# Fic Family Protein and a Nanobody: Reading Edits at an Interface

The target is a Fic family protein from Bacteroidota.

Target sequence, numbered from its first residue: MFPAARFLQVSMIEFENEILNNLLDKYEKFDSVFLTDIARVHAELLYIHPFREGNGRTARLLLNLMLRKNGWEILDFTKMNEELFEKYIFAVQSASMKNYQPMIEVIELLL

Starting nanobody, numbered straight through from its first residue: QVQLVESGGGLVQPGRSLRLSCAASGYNISDEIMAWYRQAPGKQRELVASINDGGITSYADSVKGRFTISRDNGKNTVYLQMNSLKPEDTAVYYCNVLGWPYWGQGTQVTVSS

In silico complex, binder last:
């Protein structure tokens, strides 16, 4: 019951048009606008799941690239423990309903 | 073609055990956060257990201490060991990659009181 390749292609086009193309070229502040945008990118890539493997790793890498591009420290995913893992799971589920605040909290805890 | 196929369900008496399997084909799950969910009749699907690529696990309070999630990346498979089963564990059980919106058929677990 997995989607046809044609559905994945359309989803990636929508991701590009609706999310990636609306990102700012440069974020001057580490604020809710920036945090919401990186949380959206992270969560939507996980949702679309476009690669045969490494989607989680790629989503985490993209988060860190966006942070670095804008002059901020990257996240340390080695801080992940059982408590933070529970929060991350909740954050991914919340993002599927377009509520990105839990993901923002996880991002802040991993800094 | 990517498939996640759940198996191992059945009808069991309270207090007994079952082991569910989730075999993935066409997709390498070794780097993924994998999860088991369940859906009882008339209820929303709920998360039961999760495991990340480093082996860190998380469980719903209702199953903590009774259920164990594990993975065998060499077999591209995730397991759910369910001990001390209760009637309220009756549901269709699904596995999935965390965040992925597509679902398989699931496997039915029925715990008869």
């Amino acid at each position: 019951m997995f989607p046809a390749a044609r559905f994945l292609q359309v989803s990636m086009i929508e991701f590009e048009n609706e999310i990636l193309n609306n990102l700012l070229d440069k974020y001057e502040k580490f604020d809710s606008v920036f945090l919401t945008d990186i949380a959206r990118v992270h969560a939507e890539l996980l949702y679309i799941h476009p690669f045969r493997e490494g989607n989680g790793r790629t989503a985490r890498l993209l988060l860190n690239l966006m942070l670095r591009k804008n002059g901020w420290e990257i996240l340390d995913f080695t801080k992940m423990n059982e408590e933070l893992f529970e929060k991350y799971i909740f954050a991914v589920q919340s993002a599927s309903m377009k509520n990105y605040q839990p993901m923002i909290e996880v991002i802040e805890l991993l800094l | 073609q990517v498939q996640l196929v759940e198996s191992g369900g059945g009808l069991v008496q309270p207090g007994r055990s079952l082991r569910l399997s989730c075999a993935a084909s066409g997709y390498n799950i070794s780097d993924e956060i994998m999860a088991w969910y369940r859906q009882a009749p008339g209820k929303q699907r709920e998360l039961v257990a999760s495991i990340n690529d480093g082996g860190i696990t998380s469980y719903a309070d209702s199953v903590k201490g009774r259920f164990t999630i594990s993975r065998d990346n060499g077999k591209n498979t995730v397991y759910l060991q369910m001990n001390s089963l209760k009637p309220e564990d009756t549901a269709v059980y699904y596995c999935n990659v965390l965040g992925w919106p597509y679902w398989g058929q699931g496997t039915q677990v029925t715990v008869s009181s």

Every structure and every verdict on binding below comes from computation, not from an experiment.

## S to A at position 58

S58 sits in CDR2 of the nanobody, and the edit trims its hydroxyl to leave a small apolar A. What does that do to the starting design, which serves as the first reference?

Predicted binding is essentially unchanged, so the reference stays as it is. S58 packs against the target's F85, and A58 does the same while also touching the target's E86. The hydroxyl had no modelled hydrogen bond to lose, which probably explains the small effect.

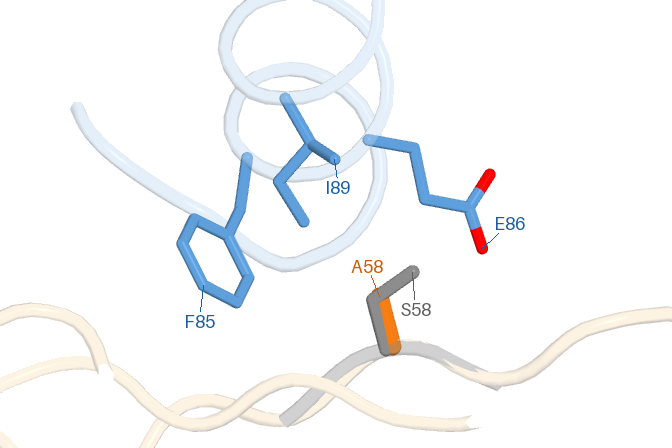
S to A at position 58, with the old side chain in gray, the new one in orange and the target's F85, E86 and I89 in blue. In every panel, a dashed line is a polar contact in that particular model; some don't hold up in repeat predictions, and the text doesn't count them.

## Y to S at position 27, E to Y at position 32

Both residues belong to CDR1. One edit removes a large aromatic side chain, and the other puts one in place of an acid. How does the pair compare with the reference?

It scores far below, and neither edit is kept. In the reference, Y27 hydrogen-bonds to the target's H49 and N55 and packs on H49, R52 and E53, while E32 hydrogen-bonds to H49. In the new design neither residue is placed with confidence, so the model cannot show which edit does the harm. Losing the acid beside H49 may contribute.

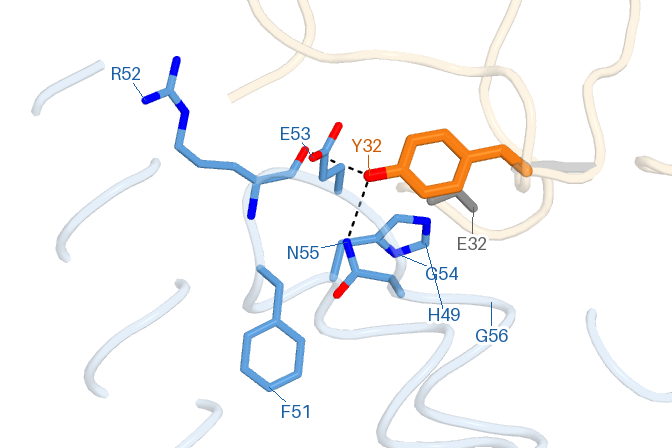
E to Y at position 32, shown with the target's H49, F51, R52, E53, G54, N55 and G56.

## D to T at position 31, W to S at position 100, P to M at position 101

D31 is in CDR1, and the other two residues are neighbors in CDR3. Can the design absorb the loss of a charge and a large ring while gaining a flexible M?

Computed binding stays level with the reference, which is not replaced. D31 forms a salt bridge with the target's R57, whereas T31 only packs on it. W100 packs on the target's F2 and H49, and S100 keeps just H49. M101 goes the other way: P101 touches only the target's Y47, but M101 reaches F7, Y47 and I48. Perhaps this added apolar contact offsets the losses, though the three edits cannot be separated.

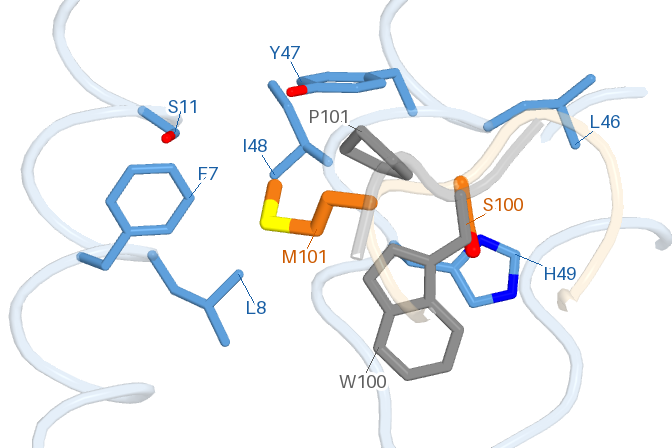
W to S at position 100 and P to M at position 101, near the target's F7, L8, S11, L46, Y47, I48 and H49.

## S to A at position 50, Y to L at position 102

Position 50 lies in CDR2 and position 102 at the end of CDR3. Both edits replace a hydroxyl-bearing side chain with a purely apolar one. Does that help?

Predicted binding is stronger than the reference, so both edits are carried forward. A50 still packs on the target's F85 and I89, just as S50 did. Y102 packs on the target's F2, P3 and F7, but L102 holds no steady contact. A small apolar residue suits the apolar surface around F85 and I89, which may be where the gain lies, but the edits arrived together and the credit stays open.

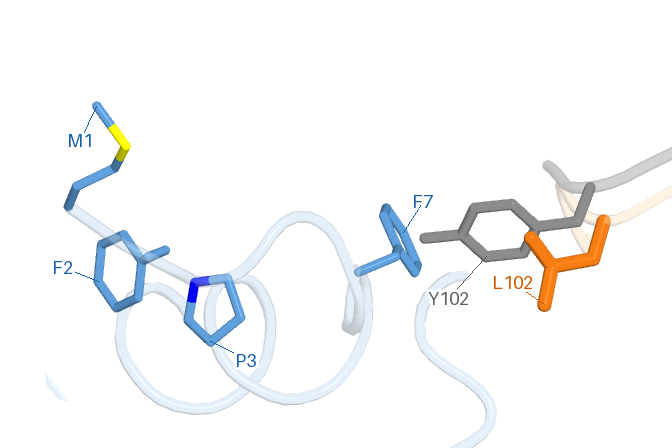
Y to L at position 102, with the target's M1, F2, P3 and F7.

## D to N at position 31, A to I at position 50

The CDR1 edit keeps the size of D31 but removes its charge. The CDR2 edit makes the recently introduced A50 much larger. What follows?

This design falls far below the reference, and neither edit is retained. D31 packs on the target's R57 and pairs with its charge, while A50 packs on the target's F85 and I89. After the edits, neither position is confidently placed. D to T at position 31 was tolerated earlier in other company, so the larger I50 is a reasonable suspect, perhaps through crowding, but nothing here isolates it.

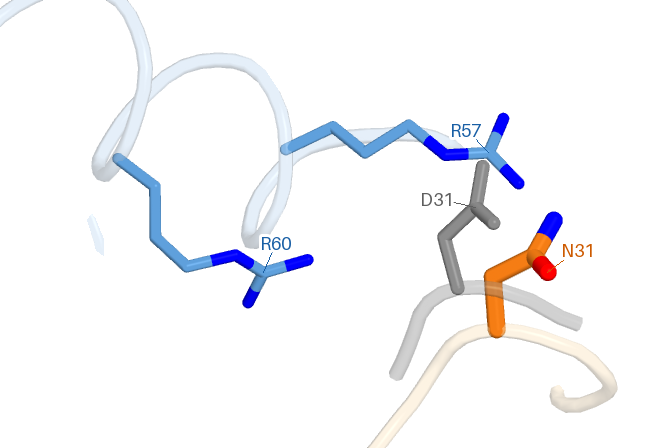
D to N at position 31, with the target's R57 and R60.

## N to A at position 28, I to V at position 33, L to N at position 98

Two CDR1 edits shorten side chains, and one CDR3 edit turns an apolar residue polar. Does the reference lose ground?

No clear difference appears in the scores, and the reference stands. N28 hydrogen-bonds to the target's E53; A28 cannot, but its backbone bonds to the backbone of R52. V33 keeps the target's F85 and gives up Y88. N98 still packs on the target's I89 and V92, as L98 did, and adds a hydrogen bond to Q93. Elsewhere D31's side chain gains bonds to the backbone of the target's G56 and R57. These new polar contacts may balance what is lost.

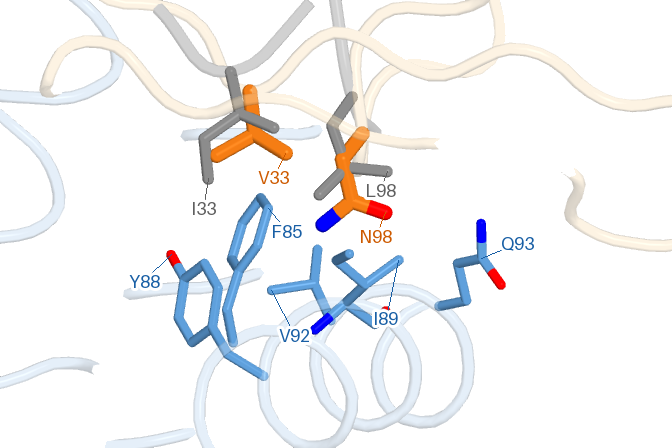
L to N at position 98 and I to V at position 33, with the target's F85, Y88, I89, V92 and Q93.

## I to L at position 51, D to T at position 53, I to K at position 56

All three edits fall in CDR2: one reshapes an apolar side chain, one removes a negative charge, and one introduces a positive charge. How well does the loop cope?

Computed binding goes down, and the reference is kept. Position 51 only grazes the target's F85 with either side chain. D53 forms a salt bridge with the target's R60, and T53 has no steady contact. I56 packs on the target's M80, N81, E82 and F85, while K56 keeps only N81. Losing a charge pair and apolar packing together could account for the drop, but their shares are unknown.

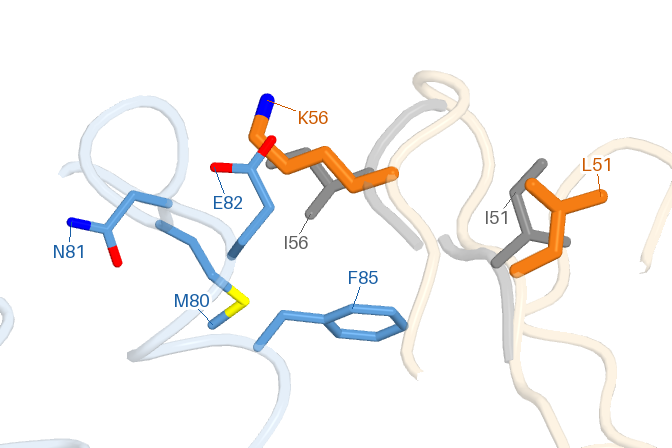
I to K at position 56 and I to L at position 51, beside the target's M80, N81, E82 and F85.

## Y to R at position 27, I to L at position 51

CDR1 now swaps an aromatic residue for a charged one, while CDR2 repeats the mild change at position 51. Is R27 a workable replacement?

Predicted binding is about equal to the reference, which remains in place. Y27 hydrogen-bonds to the target's H49 and N55 and packs on H49 and R52. R27 instead uses its side chain to bond to the backbone of H49 and F51, still packing on R52. New hydrogen bonds probably make up for the old ones, even with R27 next to another positive charge. Position 51 again barely meets F85.

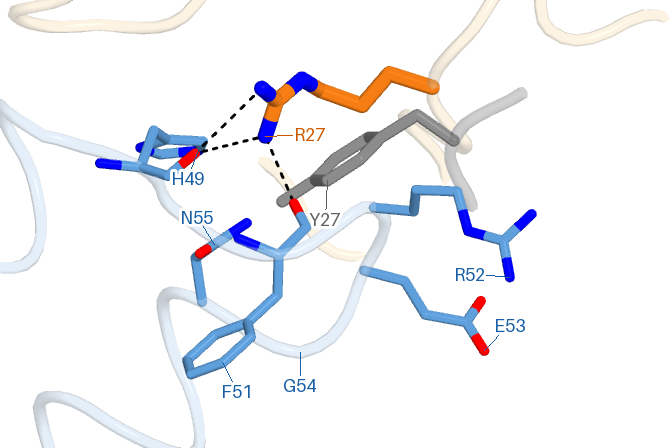
Y to R at position 27, with the target's H49, F51, R52, E53, G54 and N55.

## Y to L at position 27, S to A at position 58, W to P at position 100

One edit falls in each CDR, and each removes a polar or aromatic group. Does a plainer surface serve the nanobody?

The design scores above the reference, and all three edits are carried forward. L27 gives up Y27's hydrogen bonds to the target's H49 and N55 and packs only on R52. A58 still meets F85, and P100 still meets H49, as the residues before them did. E32 also gains a hydrogen bond to the target's N55. The contact list alone does not explain the improvement, nor does it say which edit matters most.

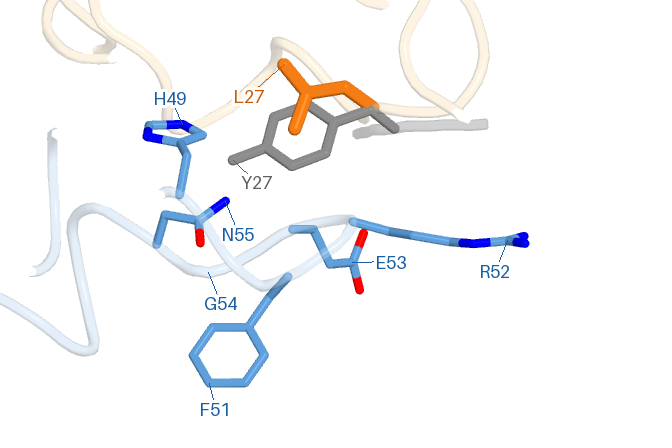
Y to L at position 27, with the target's H49, F51, R52, E53, G54 and N55.

## A to S at position 58, P to W at position 100

These edits restore the original residues in CDR2 and CDR3 but leave L27 in place. What does undoing them reveal?

Predicted binding is unchanged within the resolution of the ranking, so the reference keeps A58 and P100. S58 packs on the target's F85 and W100 on its H49, matching the residues they replace. L102 gains contact with the target's A4 and F7, while K64 loses its salt bridge with E86. Because this design differs from the previous reference only by L27, the earlier gain probably comes mostly from Y to L at position 27.

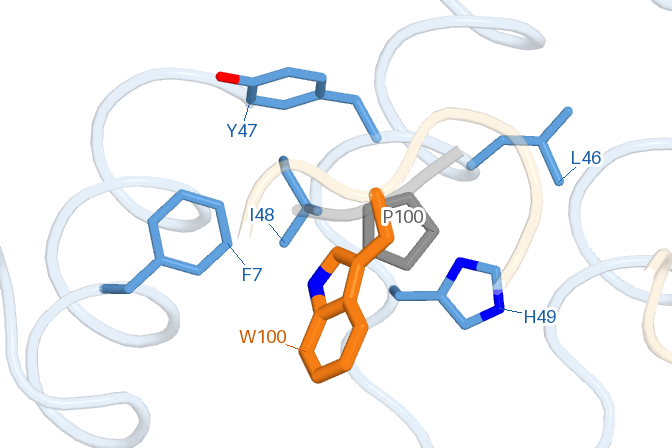
P to W at position 100, with the target's F7, L46, Y47, I48 and H49.

## I to P at position 33, I to R at position 51, I to M at position 56

Three apolar I residues change at once: one in CDR1 becomes P, and two in CDR2 become R and M. Can the interface tolerate it?

Computed binding falls far below the reference, and none of these edits is adopted. I33 packs on the target's F85 and Y88, but P33 has no steady contact. M56 retains M80, N81 and F85 and loses E82, while R51 only brushes F85, as I51 did. The clearest loss is apolar packing at position 33, a likely contributor though not an isolated one. D31 also moves close to the target's E53, which carries the same charge.

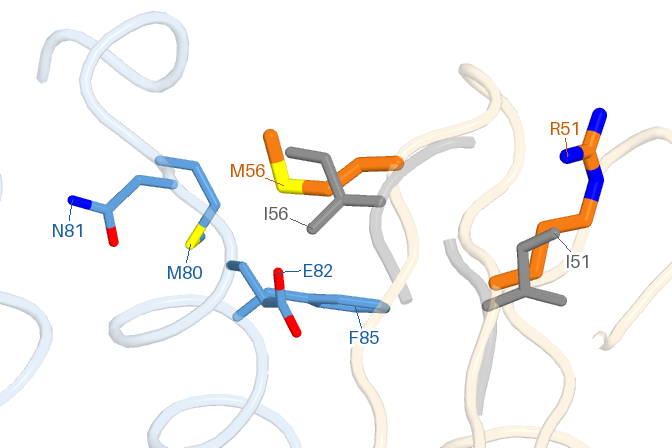
I to M at position 56 and I to R at position 51, with the target's M80, N81, E82 and F85.

## D to T at position 31, E to Y at position 32, I to M at position 51

Here CDR1 loses two neighboring acids, and CDR2 exchanges one apolar side chain for another. Is the acidic pair dispensable?

This design ranks far below the reference, and its edits are dropped. D31's salt bridge with the target's R57 and its hydrogen bond to the backbone of G54 give way to light touches from T31. Y32 looks busy: it packs on the target's H49 and E53 and hydrogen-bonds to N55 and to the backbone of F51 and R52. Those contacts do not predict the poor result. Losing two negative charges near R57 and H49 may outweigh them. M51 still only skims F85.

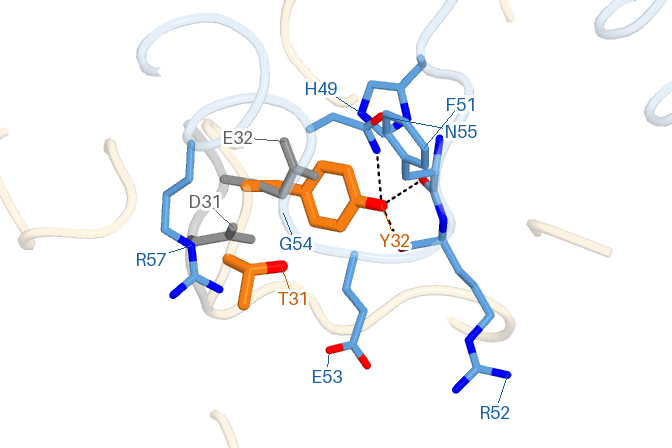
E to Y at position 32 and D to T at position 31, with the target's H49, F51, R52, E53, G54, N55 and R57.

## L to M at position 27, D to F at position 53

The CDR1 edit exchanges one apolar side chain for another, and the CDR2 edit puts a ring where an acid was. Does more surface contact pay off?

It does not: predicted binding is weaker, and the reference holds. L27 packs on the target's R52, while M27 shifts to H49. D53 lies lightly against the target's R60, and F53 packs on it more fully. Even so, E32 loses its hydrogen bond to N55, and D31 loses its bond to the backbone of G54. Removing an acid beside R60 is a plausible cost, but M27 may share the blame.

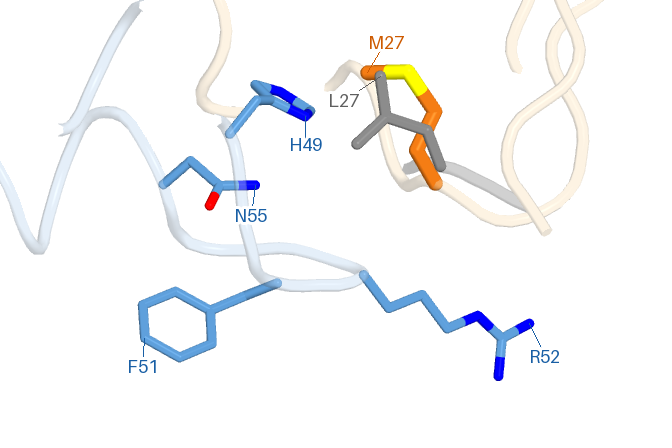
L to M at position 27, with the target's H49, F51, R52 and N55.

## G to V at position 99

G99 is in CDR3 and has no side chain beyond hydrogen. What happens when V provides a compact apolar one?

The design scores above the reference, and V99 is carried forward. G99 barely meets the target's L46, Y47 and V92, whereas V99 packs on all three. An apolar side chain placed against largely apolar neighbors is the likely reason, and here no other edit competes for the credit. Y37 in the framework also gains a hydrogen bond to the target's Q93, although E32 loses its bond to N55.

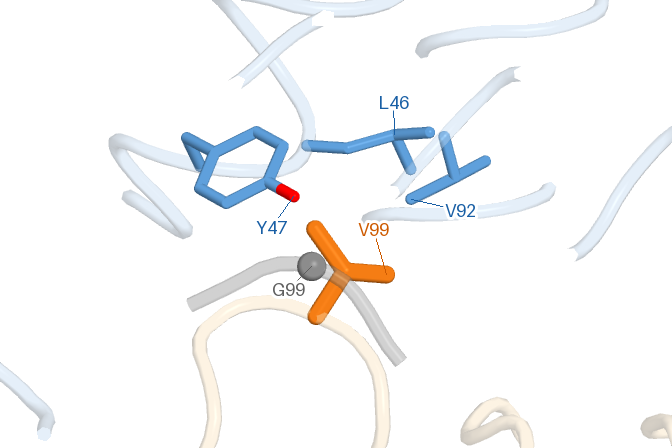
G to V at position 99, with the target's L46, Y47 and V92.

## N to T at position 28, L to Y at position 102

The CDR1 edit swaps one small polar residue for another, and the CDR3 edit brings back the original Y. Does either matter to the new reference?

There is no clear change in computed binding, and the reference stays. N28 hydrogen-bonds to the target's E53, while T28 only brushes R52 and E53. L102 packs on the target's F2, but Y102 finds no steady partner. Since both contacts weaken without a visible penalty, they probably contribute little in this setting.

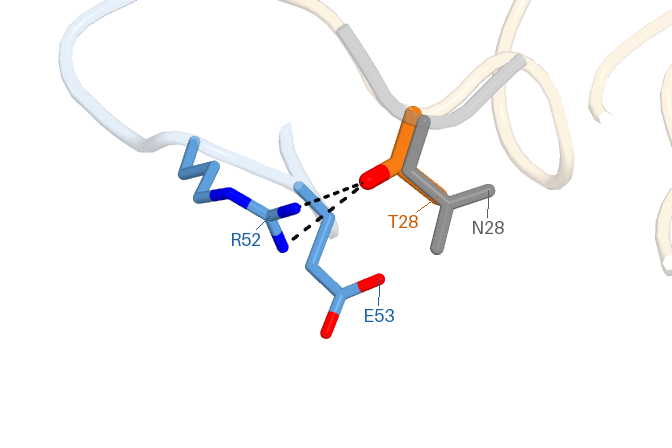
N to T at position 28, with the target's R52 and E53.

## I to A at position 51, T to V at position 57

Both residues are in CDR2. One edit trims an apolar side chain, and the other removes a hydroxyl. Will the loop notice?

The score is practically level with the reference, which is retained. Position 51 only grazes the target's F85 before and after the edit, and position 57 only grazes E82 and F85. Residues that touch the target so lightly have little to lose, which likely explains the result. D31 does come near the target's E53, a like charge, without an evident cost.

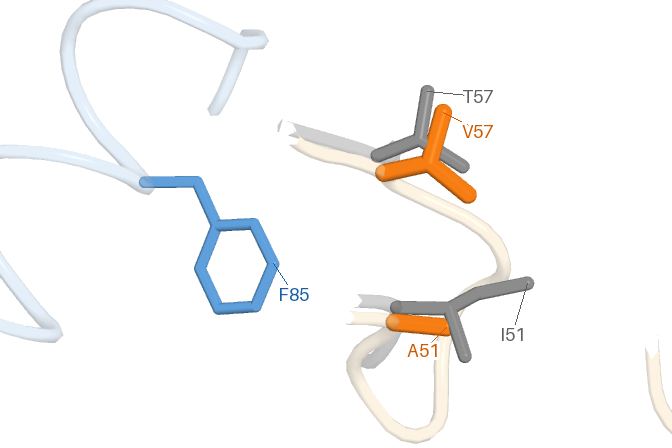
T to V at position 57 and I to A at position 51, with the target's F85.

## V to G at position 99, P to W at position 100, L to Y at position 102

Three CDR3 edits restore the starting residues together. Can the larger rings compensate for the missing V?

Predicted binding is reduced, and the reference remains. G99 loses V99's packing on the target's L46, Y47 and V92. W100 keeps F2 and H49 but gives up Y47, while Y102 packs on F2 and P3. The edits at positions 100 and 102 each appeared earlier in designs that held level, so losing V99 is the likelier cause, though a combined effect cannot be excluded.

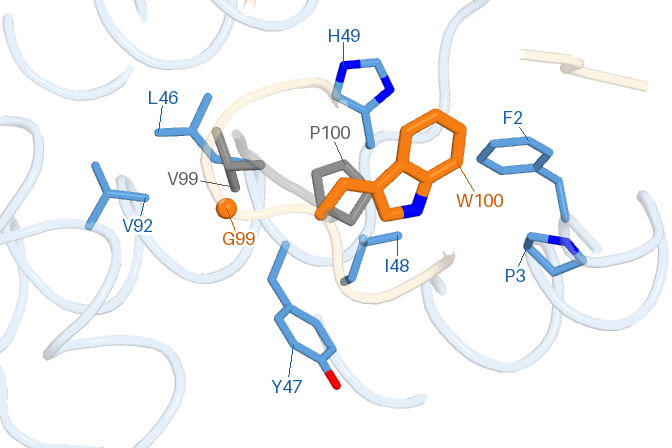
P to W at position 100 and V to G at position 99, with the target's F2, P3, L46, Y47, I48, H49 and V92.

## P to L at position 100

A single CDR3 edit replaces compact P100 with a longer, more flexible apolar residue. Is being apolar enough?

It is not, by this prediction: the design scores below the reference, and P100 is kept. P100 packs on the target's F2, Y47 and H49, but L100 holds only H49. L98 gains contact with V92, while Y37 loses its hydrogen bond to Q93. Lost packing against the aromatic side chains of F2 and Y47 is the probable reason.

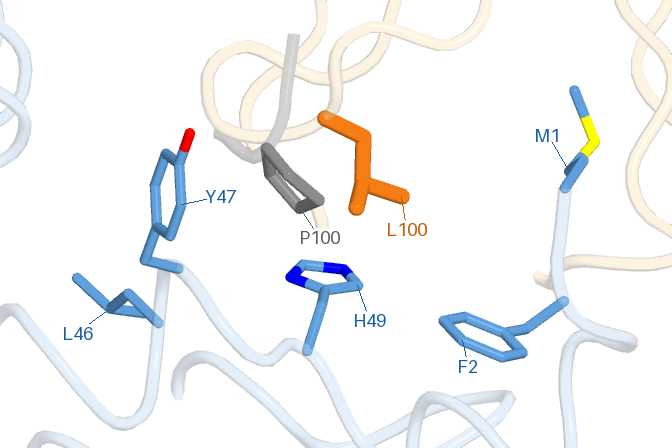
P to L at position 100, with the target's M1, F2, L46, Y47 and H49.

## The design that ranks highest

The best design is the reference that gained V99. Relative to the start it carries L27, A50, A58, V99, P100 and L102, and its predicted binding is far stronger.

Final nanobody sequence: QVQLVESGGGLVQPGRSLRLSCAASGLNISDEIMAWYRQAPGKQRELVAAINDGGITAYADSVKGRFTISRDNGKNTVYLQMNSLKPEDTAVYYCNVLVPPLWGQGTQVTVSS

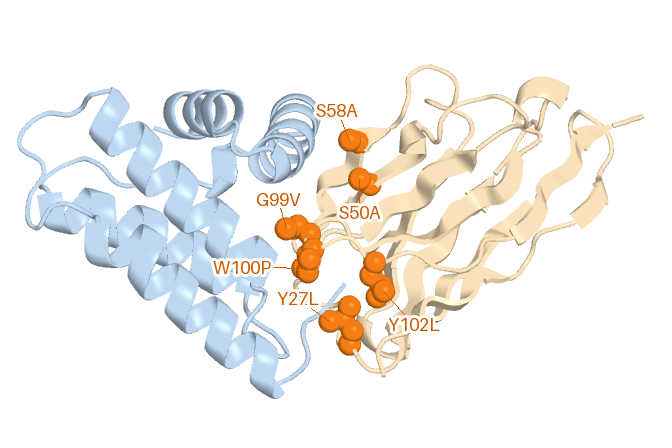
The whole final complex, with the target in pale blue, the nanobody in pale orange and the side chains that differ from the start as orange spheres.

## What this target wants from a binder

The predictions favor a compact apolar side chain at position 99, against the target's L46, Y47 and V92. This is the clearest lesson, because G to V was tested alone. Next to it, P100 suits F2, Y47 and H49 better than L does, while W can stand in without a clear loss in at least one setting.

At position 27, L is favored over the original Y, R holds level with Y, and M appears in a weaker design whose other edit clouds the comparison. A small apolar A at position 50 is a sensible choice beside F85 and I89; the much larger I appears only in a design that fails badly. Position 33 seems to want an apolar residue that reaches F85, so V is acceptable and P is doubtful. At position 56, I packs well around M80, N81 and F85, and K loses most of that contact.

Charge matters too. The target presents R57 and R60, and the models favor keeping acids near them at positions 31 and 53. The case for D31 is mixed, since T was tolerated once, and both replacements of D53 came with other edits. E32, near H49, also looks worth keeping, because Y appears there in two designs that rank far lower, each time with company.

Positions 28, 51, 57 and 58 are more forgiving of modest changes, and position 102 accepts either L or Y. The main things to avoid are stripping acids from the basic patch, giving up apolar packing around F85 or Y47, and assuming that more contacts mean stronger predicted binding.